# Reading an antibody interface with P-II

The starting design is an antibody Fv directed at the bacterial nitrogen regulatory protein P-II.

Target: MEFNLIICSSTLEEEIMGFFKSNGITSYTVLPMAVGSGNGGGTRFDNEIWPGQNMVIMVCLHEKQHEALRNLVSEYRKNDIREGLKLFTLGLKEVI

Starting design: VH: QVQLQESGGGLVQPRGSLKLSCAASGFTFSYSFMNWVRQAPGKGLEWVARIKFAKGNYATYYADSVRDRFTISRDDSQSMLYLQMNNLKTEDTGIYYCVRDRIYAPLQYWGQGTTLTVSS VL: DIQLTQSPSSLAVSAGEKVTMNCKSSQNLPDEYSSNNYLAWYRQKPGQSPKLLIYWSDYRASGVPDRFTGSGSGTDFTLTISSVQAEDLAVYYCKQHKTRVTFGGGTKLEIK

Structure prediction before any mutation:
Amino acid sequence: MEFNLIICSSTLEEEIMGFFKSNGITSYTVLPMAVGSGNGGGTRFDNEIWPGQNMVIMVCLHEKQHEALRNLVSEYRKNDIREGLKLFTLGLKEVI
Amino acid sequence: QVQLQESGGGLVQPRGSLKLSCAASGFTFSYSFMNWVRQAPGKGLEWVARIKFAKGNYATYYADSVRDRFTISRDDSQSMLYLQMNNLKTEDTGIYYCVRDRIYAPLQYWGQGTTLTVSS
Amino acid sequence: DIQLTQSPSSLAVSAGEKVTMNCKSSQNLPDEYSSNNYLAWYRQKPGQSPKLLIYWSDYRASGVPDRFTGSGSGTDFTLTISSVQAEDLAVYYCKQHKTRVTFGGGTKLEIK
């Protein structure tokens, strides 16, 4: 089981919540309004997210759910949508 | 509840033109990729066109069979999807479905379809 | 474009029997950045719109009964119905979305 931090555009909220429901993911925490910036470089701006248009989702996933989440991120990037989805996966030492 | 209602089908002569519409409700249309898929009578499914939303620069994609003749477009303020069809051929005859993508479940939601008949 | 070849083109079985149908892609469906098989299965009952059954080769869509199972990877994919019911009378299509979108020719399932 790993801790996952999803930083995404609020435009993906409906997609991610539908994904969670379809995969039996019911235990997560959402920070609905976040601001930040990222490095895009070149002719594409990875940080074109408006203030208040980001959200952060914190969720612990077992291996199969994590694989599905990686597939979702891959689909999003394949569709060449400007920024708004990053996944950080961290080793989980302990949950009390 | 997701609802997709196609309209504008009918009988058209070869080389004619017709515009299909799809009214969408029950989801955030302006955040969705949208598609047209068609089915000739007694035949299989053929994907026709796709349009992204604003964060995909409204990019459009077409099957080779319709490229340069069909134009997919959308009006996010009215939650409408369109398909302008020009220089119609008899092989364009079929049922045209309005289809919503889900990134995790592509082509998940289908309308009832509208029928185009191209006949002289 | 990527071609999908479905087999068999049609079959008839009795209710309760196990059914397997195949979809073969002309190209490997995962790309170098993803292990994701860009392959889905749809059921189209007579007179109805298609319904998504399986996406990413083996993920069951919401509300789809457990008797439907997708499997395979790369170029060879299988849809299995473990115990066919009368309502499963339909044409089944596979679809890829690695490069644009193409559908297979369909497998018609009849119930004896």
């Amino acid at each position: 089981m790993e801790f996952n931090l999803i930083i995404c555009s609020s435009t993906l909220e409906e997609e991610i919540m539908g994904f969670f429901k379809s995969n039996g993911i019911t235990s997560y925490t959402v920070l609905p309004m976040a601001v930040g910036s990222g490095n895009g470089g070149g002719t594409r701006f990875d940080n074109e997210i408006w203030p208040g248009q980001n959200m952060v989702i914190m969720v612990c996933l077992h291996e199969k759910q994590h694989e599905a989440l990686r597939n979702l991120v891959s689909e999003y990037r394949k569709n060449d949508i400007r920024e708004g989805l990053k996944l950080f996966t961290l080793g989980l030492k302990e949950v009390i | 509840q997701v609802q997709l209602q196609e309209s504008g089908g009918g009988l058209v002569q070869p080389r004619g033109s017709l515009k299909l519409s799809c009214a969408a409700s029950g989801f955030t249309f302006s955040y969705s990729f949208m598609n047209w898929v068609r089915q000739a009578p007694g035949k299989g499914l053929e994907w026709v066109a796709r349009i992204k939303f604003a964060k995909g620069n409204y990019a459009t994609y077409y099957a080779d069979s319709v490229r340069d003749r069909f134009t997919i477009s959308r009006d996010d303020s009215q939650s409408m999807l369109y398909l302008q069809m020009n220089n119609l051929k008899t092989e364009d005859t079929g049922i045209y479905y309005c289809v919503r993508d889900r990134i995790y479940a592509p082509l998940q939601y289908w309308g009832q379809g509208t029928t185009l008949t191209v006949s002289s | 474009d990527i071609q999908l070849t479905q087999s068999p083109s049609s079959l008839a079985v009795s209710a309760g029997e196990k059914v397997t149908m195949n979809c073969k892609s002309s190209q490997n469906l995962p790309d170098e950045y993803s292990s994701n098989n860009y392959l889905a299965w749809y059921r189209q009952k007579p007179g109805q719109s298609p319904k998504l059954l399986i996406y990413w080769s083996d993920y069951r869509a919401s509300g789809v009964p457990d008797r439907f199972t997708g499997s395979g990877s790369g170029t060879d994919f299988t849809l299995t119905i473990s115990s066919v019911q009368a309502e499963d009378l339909a044409v089944y299509y596979c679809k890829q979305h690695k490069t644009r979108v193409t559908f297979g020719g369909g497998t018609k399932l009849e119930i004896k």

Residues are numbered sequentially along each chain. All structures and binding effects here are computed predictions, not measurements.

The light chain lies along a target helix. Its Trp56 rests against Phe19, Ala68, Asn71 and Leu72, and joins light-chain Asn36 and His97 in hydrogen bonding to target Glu75. Heavy-chain CDR-H3 reaches from the target's Glu14 and Glu15 across to Tyr76, while CDR-H1 and CDR-H2 meet the stretch from Asn79 to Arg82. Each mutant is made from, and compared with, the incumbent, the best design so far.

## 1. CDR-L2

With light-chain Y59D, the modelled interface deteriorates. Tyr59 lies against target Lys64 and Ala68, whereas the mutant has no reliable pose. Aspartate might seem a partner for the lysine, but it is short and costly to desolvate, and probably cannot replace the ring's cover.

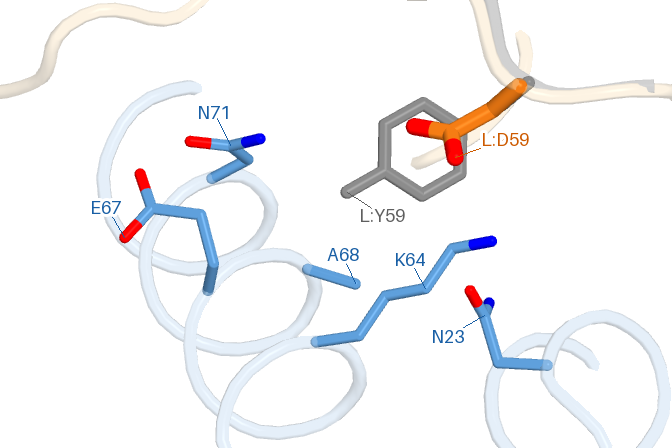
Light-chain Y59D near target Lys64, Glu67 and Ala68, with the old side chain gray, the new one orange and target residues blue. Only one of the repeated predictions is pictured each time, with dashes for its possible hydrogen bonds; only those that persist from model to model count as bonds in the text.

## 2. The heavy-chain loops and CDR-L1

Heavy-chain Y31L, F53W and Y104I with light-chain S35K give a predicted loss. The original aromatics meet target Thr11, Ile81 and the Gly18/Phe19 patch, respectively; Ser35 has no lasting contact. Isoleucine may fit poorly over the flat surface a glycine leaves, but the mutant's placement is uncertain and no substitution is isolated.

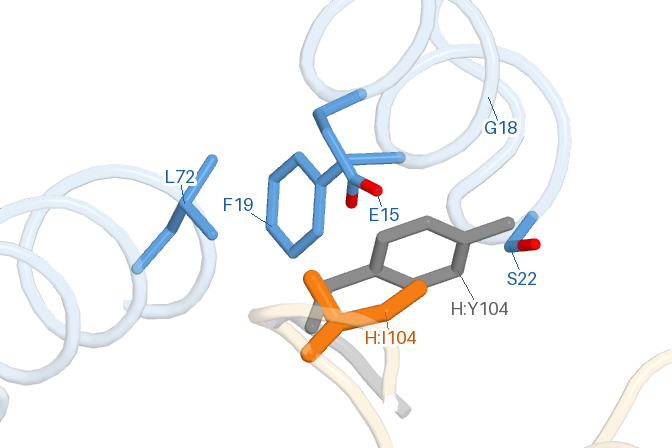
Heavy-chain Y104I beside target Gly18 and Phe19.

## 3. The heavy-chain loops and CDR-L2

Combining heavy-chain F27M, G56P and I103V with light-chain Y59L makes the modelled interface deteriorate. Phe27 and Gly56 only graze the target, but Ile103 nestles against its Leu72, Glu75 and Tyr76. Valine could underfill that site, and proline restricts the backbone. No dependable pose emerges to test either idea.

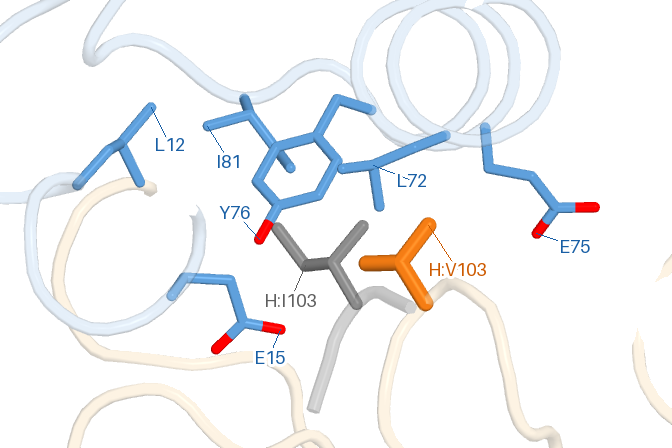
Heavy-chain I103V among target Leu72, Glu75 and Tyr76.

## 4. CDR-H2, CDR-H3 and CDR-L2

A predicted loss follows heavy-chain K55F and I103N with light-chain D58Q and Y59D. Phenylalanine cannot reproduce Lys55's side-chain hydrogen bonding, asparagine brings an amide to a largely nonpolar site, and Asp58 only brushes target Lys64. The pose is unresolved, and Y59D, already unfavorable alone, may suffice to explain the result.

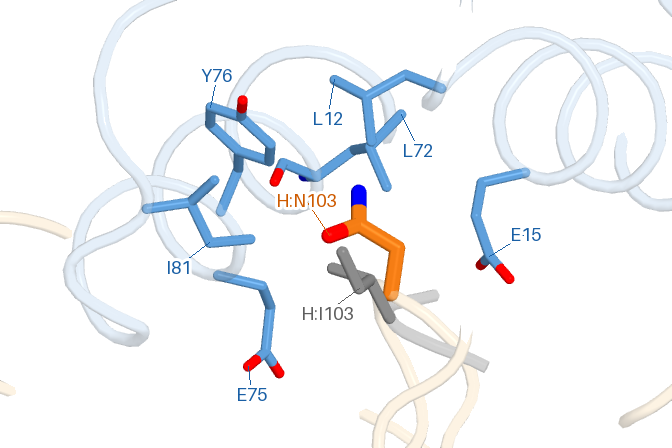
Heavy-chain I103N, overlaid on the earlier pose, near target Leu72 and Tyr76.

## 5. CDR-H3 and CDR-L1

Heavy-chain Y104M plus light-chain Y38Q produces a predicted loss. The first tyrosine covers target Gly18 and Phe19, and the second leans on Glu75 and Lys78. Trading rigid rings for flexible chains plausibly weakens both patches, although the model cannot place the mutant with confidence.

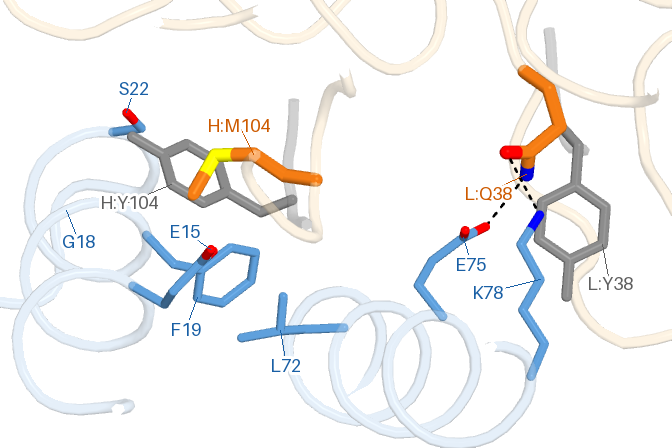
Heavy-chain Y104M and light-chain Y38Q with target Gly18, Phe19, Glu75 and Lys78.

## 6. CDR-H3 and CDR-L1

When heavy-chain D101N accompanies light-chain Y38Q, the modelled interface deteriorates. Asp101 scarcely reaches target Glu15, and again no trustworthy pose results. Y38Q is shared with the previous mutant, which casts suspicion on losing the ring without proving it responsible.

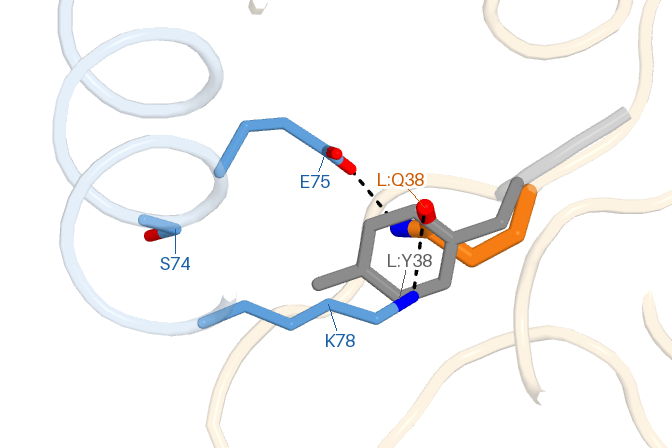
Light-chain Y38Q near target Ser74, Glu75 and Lys78.

## 7. CDR-H2 and CDR-L2

Heavy-chain K52L with light-chain Y59H leaves the modelled interface essentially unchanged. Leucine gives up Lys52's hydrogen bond to the target's Asn79 backbone and just grazes Ile81. Histidine keeps a ring but only skims Asn23, Ala68 and Asn71. These lighter contacts are tolerated together, and the incumbent stays.

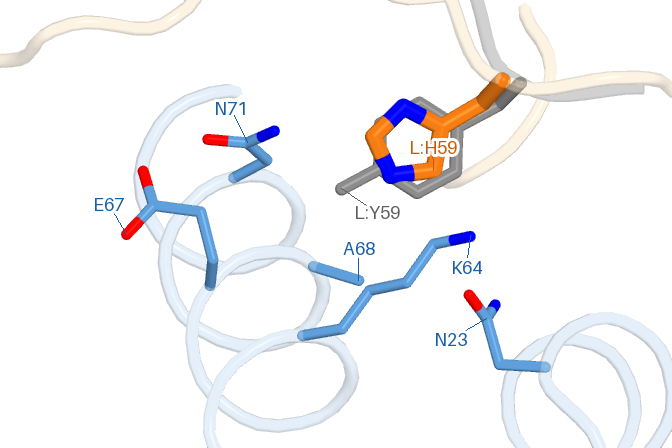
Light-chain Y59H near target Asn23, Ala68 and Asn71.

## 8. CDR-L2

Light-chain Y59F brings a large predicted gain. Without the hydroxyl, the ring keeps target Lys64 and Ala68 and adds Glu67, suggesting that a nonpolar ring seats better on this helix.

Elsewhere, light-chain Asn36 gains a hydrogen bond to target Ser74, while light-chain Asp58 comes near the like-charged Glu67. Heavy-chain Arg100 loses its salt bridge to Glu14, and Arg102 loses some contact with Glu14 and Glu15. These mixed changes do not fully explain the size of the gain. This mutant becomes the incumbent.

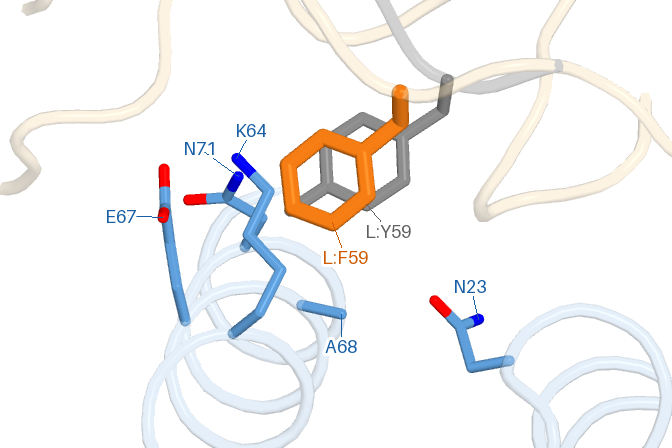
Light-chain Y59F beside target Lys64, Glu67 and Ala68.

## 9. Loops of both chains

Heavy-chain F33Y and R102E with light-chain Y33E and F59M cause a large predicted loss. R102E turns the salt-bridge partner of target Glu15 into a like charge, and F59M removes the ring just installed. Heavy-chain Phe33 contacts Asn79 and Ile81, while light-chain Tyr33 is peripheral. Repulsion is a reasonable suspect, unconfirmed by any credible pose.

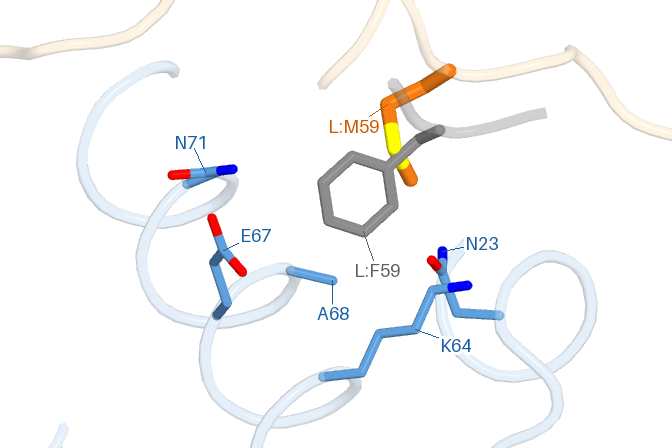
Light-chain F59M near target Lys64, Glu67 and Ala68.

## 10. CDR-H2, CDR-L1 and CDR-L3

The modelled interface deteriorates sharply after heavy-chain R50N and light-chain N36Q, Y38R and K98Y. Arg50's hydrogen bond to target Asn79 disappears. Gln36 bonds to Glu67, abandoning the asparagine's links to Asn71, Ser74 and Glu75. Arg38 forms a salt bridge with Glu75 but sits near the positive Lys78, to which Tyr98's backbone now bonds. The new polar contacts apparently do not repay the disrupted network.

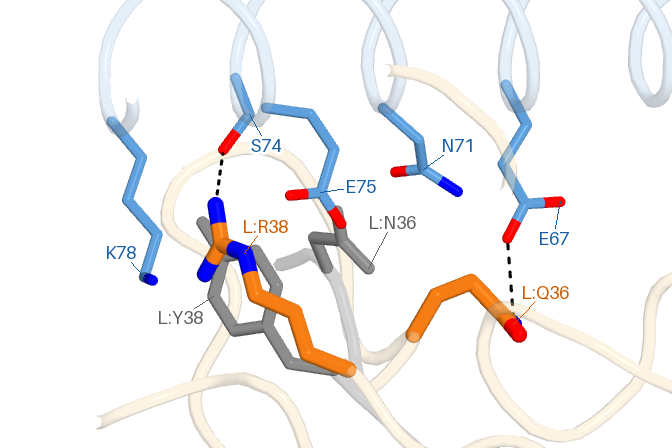
Light-chain Y38R and N36Q with target Glu67, Asn71, Ser74, Glu75 and Lys78.

## 11. CDR-L1

Light-chain D31L yields a predicted loss. Asp31 has no persistent target contact, whereas leucine reaches Lys78, and heavy-chain Ile103 picks up Ile81. However, light-chain Asn36 loses its hydrogen bond to Ser74. The added packing may come at the price of a disturbed loop.

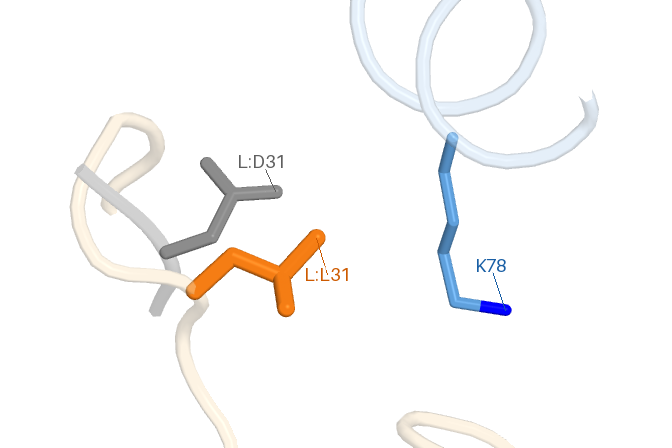
Light-chain D31L beside target Lys78.

## 12. CDR-H1, CDR-L1 and CDR-L2

Heavy-chain Y31S with light-chain Y33W, N36D and F59W leads to a large predicted loss. Serine offers target Thr11 less surface, and the tryptophans enlarge a marginal contact at Arg77 and an established one at Ala68. Aspartate cannot donate Asn36's hydrogen bonds and could repel Glu75. With no convincing pose, the causes stay unresolved.

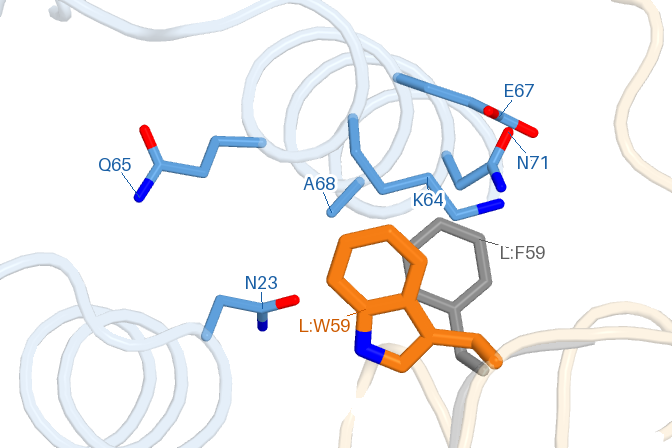
Light-chain F59W, superposed on the earlier pose, near target Lys64, Glu67 and Ala68.

## 13. CDR-L2

Under light-chain W56F, the modelled interface deteriorates severely, and the mutant finds no settled pose. Tryptophan spans target Phe19, Ala68, Asn71 and Leu72 while hydrogen bonding to Glu75. Phenylalanine is smaller and lacks the indole NH, so both coverage and bonding probably suffer.

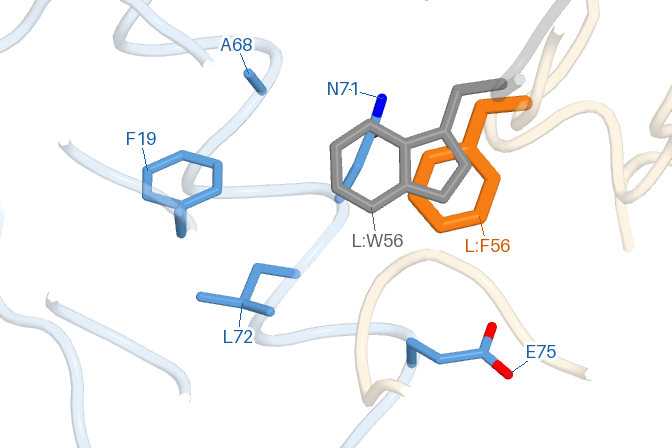
Light-chain W56F among target Phe19, Ala68, Asn71, Leu72 and Glu75.

## 14. CDR-H1 and CDR-H3

With heavy-chain Y31R and I103F, the modelled interface improves. Arg31 exchanges the tyrosine's packing at target Thr11 for a salt bridge with Glu83. Phe103 gives up the isoleucine's contacts with Glu15, Leu72 and Glu75, keeps Tyr76 and reaches Ile81. Charge pairing and aromatic packing could each contribute, and both substitutions enter the incumbent.

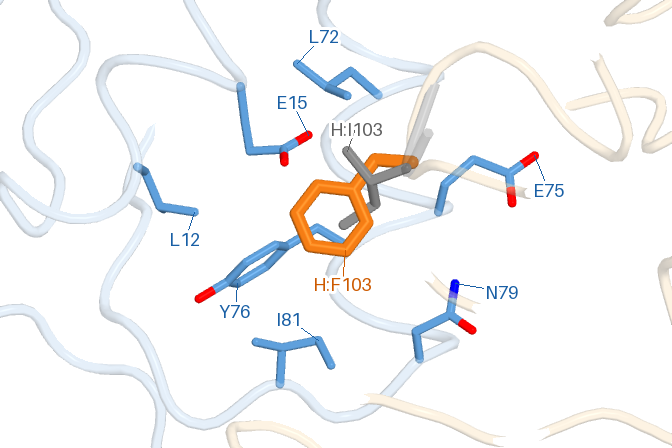
Heavy-chain I103F near target Tyr76 and Ile81.

## 15. CDR-H1, CDR-H2 and CDR-L3

A large predicted loss comes from heavy-chain F33L, K52F and F53K with light-chain K98P. These remove the Phe33 and Phe53 rings from target Ile81 and Lys52's hydrogen bond from Asn79, and put proline at a position skirting Lys78. A charge beside hydrophobic Ile81 looks unsuitable, but the pose is too uncertain to assign blame.

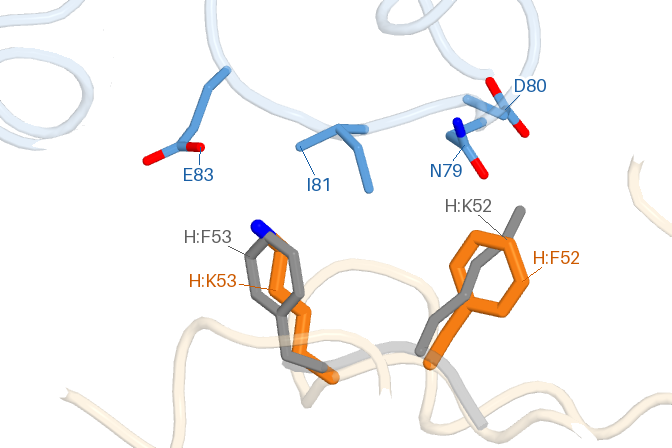
Heavy-chain F53K and K52F, overlaid on the earlier pose, near target Asn79 and Ile81.

## 16. CDR-H1 and CDR-H2

Heavy-chain F33M, R50K, F53Y and K55W deliver a predicted gain. Met33 and Lys50 only brush target Asn79, giving up the earlier packing and hydrogen bond, while Tyr53 keeps a ring on Ile81. Trp55 retains the backbone pairing with Arg82 and the Glu83 contact, adding further bonding and packing at Arg82. That broader cover may outweigh the losses, though it is not tested alone. The whole set is carried forward.

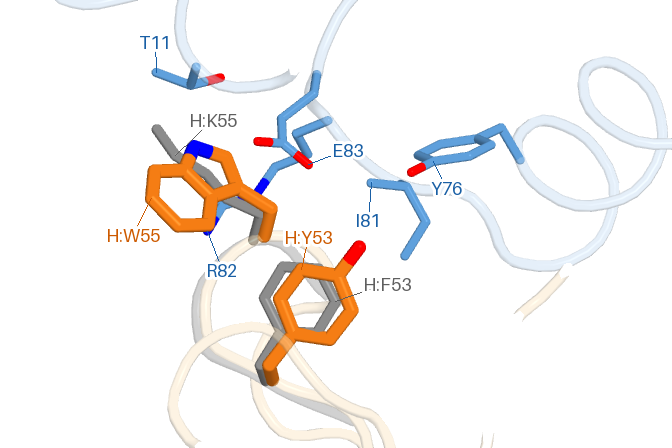
Heavy-chain K55W and F53Y with target Ile81, Arg82 and Glu83.

## 17. CDR-H1, CDR-H2 and CDR-L1

Heavy-chain R31K and Y53N with light-chain D31L and S34G make the modelled interface deteriorate greatly. Arg31 now engages both target Thr11 and Glu83, which lysine may not manage. Asn53 withdraws the ring from Ile81, glycine may loosen CDR-L1 near Ser74, and D31L was unfavorable alone. No reliable pose distinguishes these explanations.

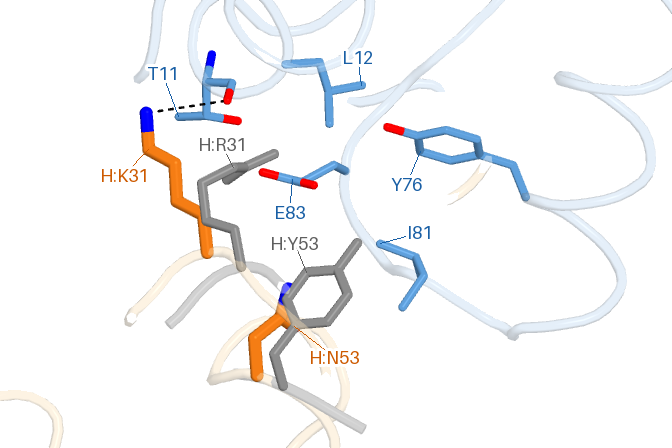
Heavy-chain R31K and Y53N near target Thr11, Ile81 and Glu83.

## What the target wants

The best design is mutant 16, a large predicted gain over the start, with a confidently modelled interface. It carries heavy-chain Y31R, F33M, R50K, F53Y, K55W and I103F, and light-chain Y59F.

Final design: VH: QVQLQESGGGLVQPRGSLKLSCAASGFTFSRSMMNWVRQAPGKGLEWVAKIKYAWGNYATYYADSVRDRFTISRDDSQSMLYLQMNNLKTEDTGIYYCVRDRFYAPLQYWGQGTTLTVSS VL: DIQLTQSPSSLAVSAGEKVTMNCKSSQNLPDEYSSNNYLAWYRQKPGQSPKLLIYWSDFRASGVPDRFTGSGSGTDFTLTISSVQAEDLAVYYCKQHKTRVTFGGGTKLEIK

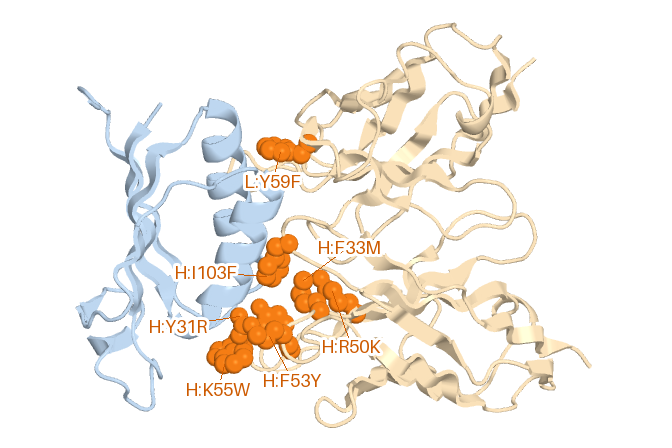
The final complex, with the target pale blue, the binder pale orange and side chains that differ from the start as orange spheres.

The clearest preferences, each isolated by a single substitution, are light-chain Trp56 over target Phe19 and Leu72, and light-chain Phe59 against Lys64, Glu67 and Ala68. The predictions also favor keeping light-chain Asn36 and His97 as hydrogen-bond partners for Glu75, with Tyr38 alongside.

On the heavy chain, where the evidence comes from combinations, they favor aromatics: Tyr104 over target Gly18 and Phe19, Phe103 between Tyr76 and Ile81, Tyr53 on Ile81, and Trp55 along Arg82. Arg31 and Arg102 supply positive charge for Glu83 and Glu15.

The predictions argue against shrinking the central rings, placing acids near the target's glutamates, and adding contacts at the expense of the hydrogen bonds around Ser74 and Glu75.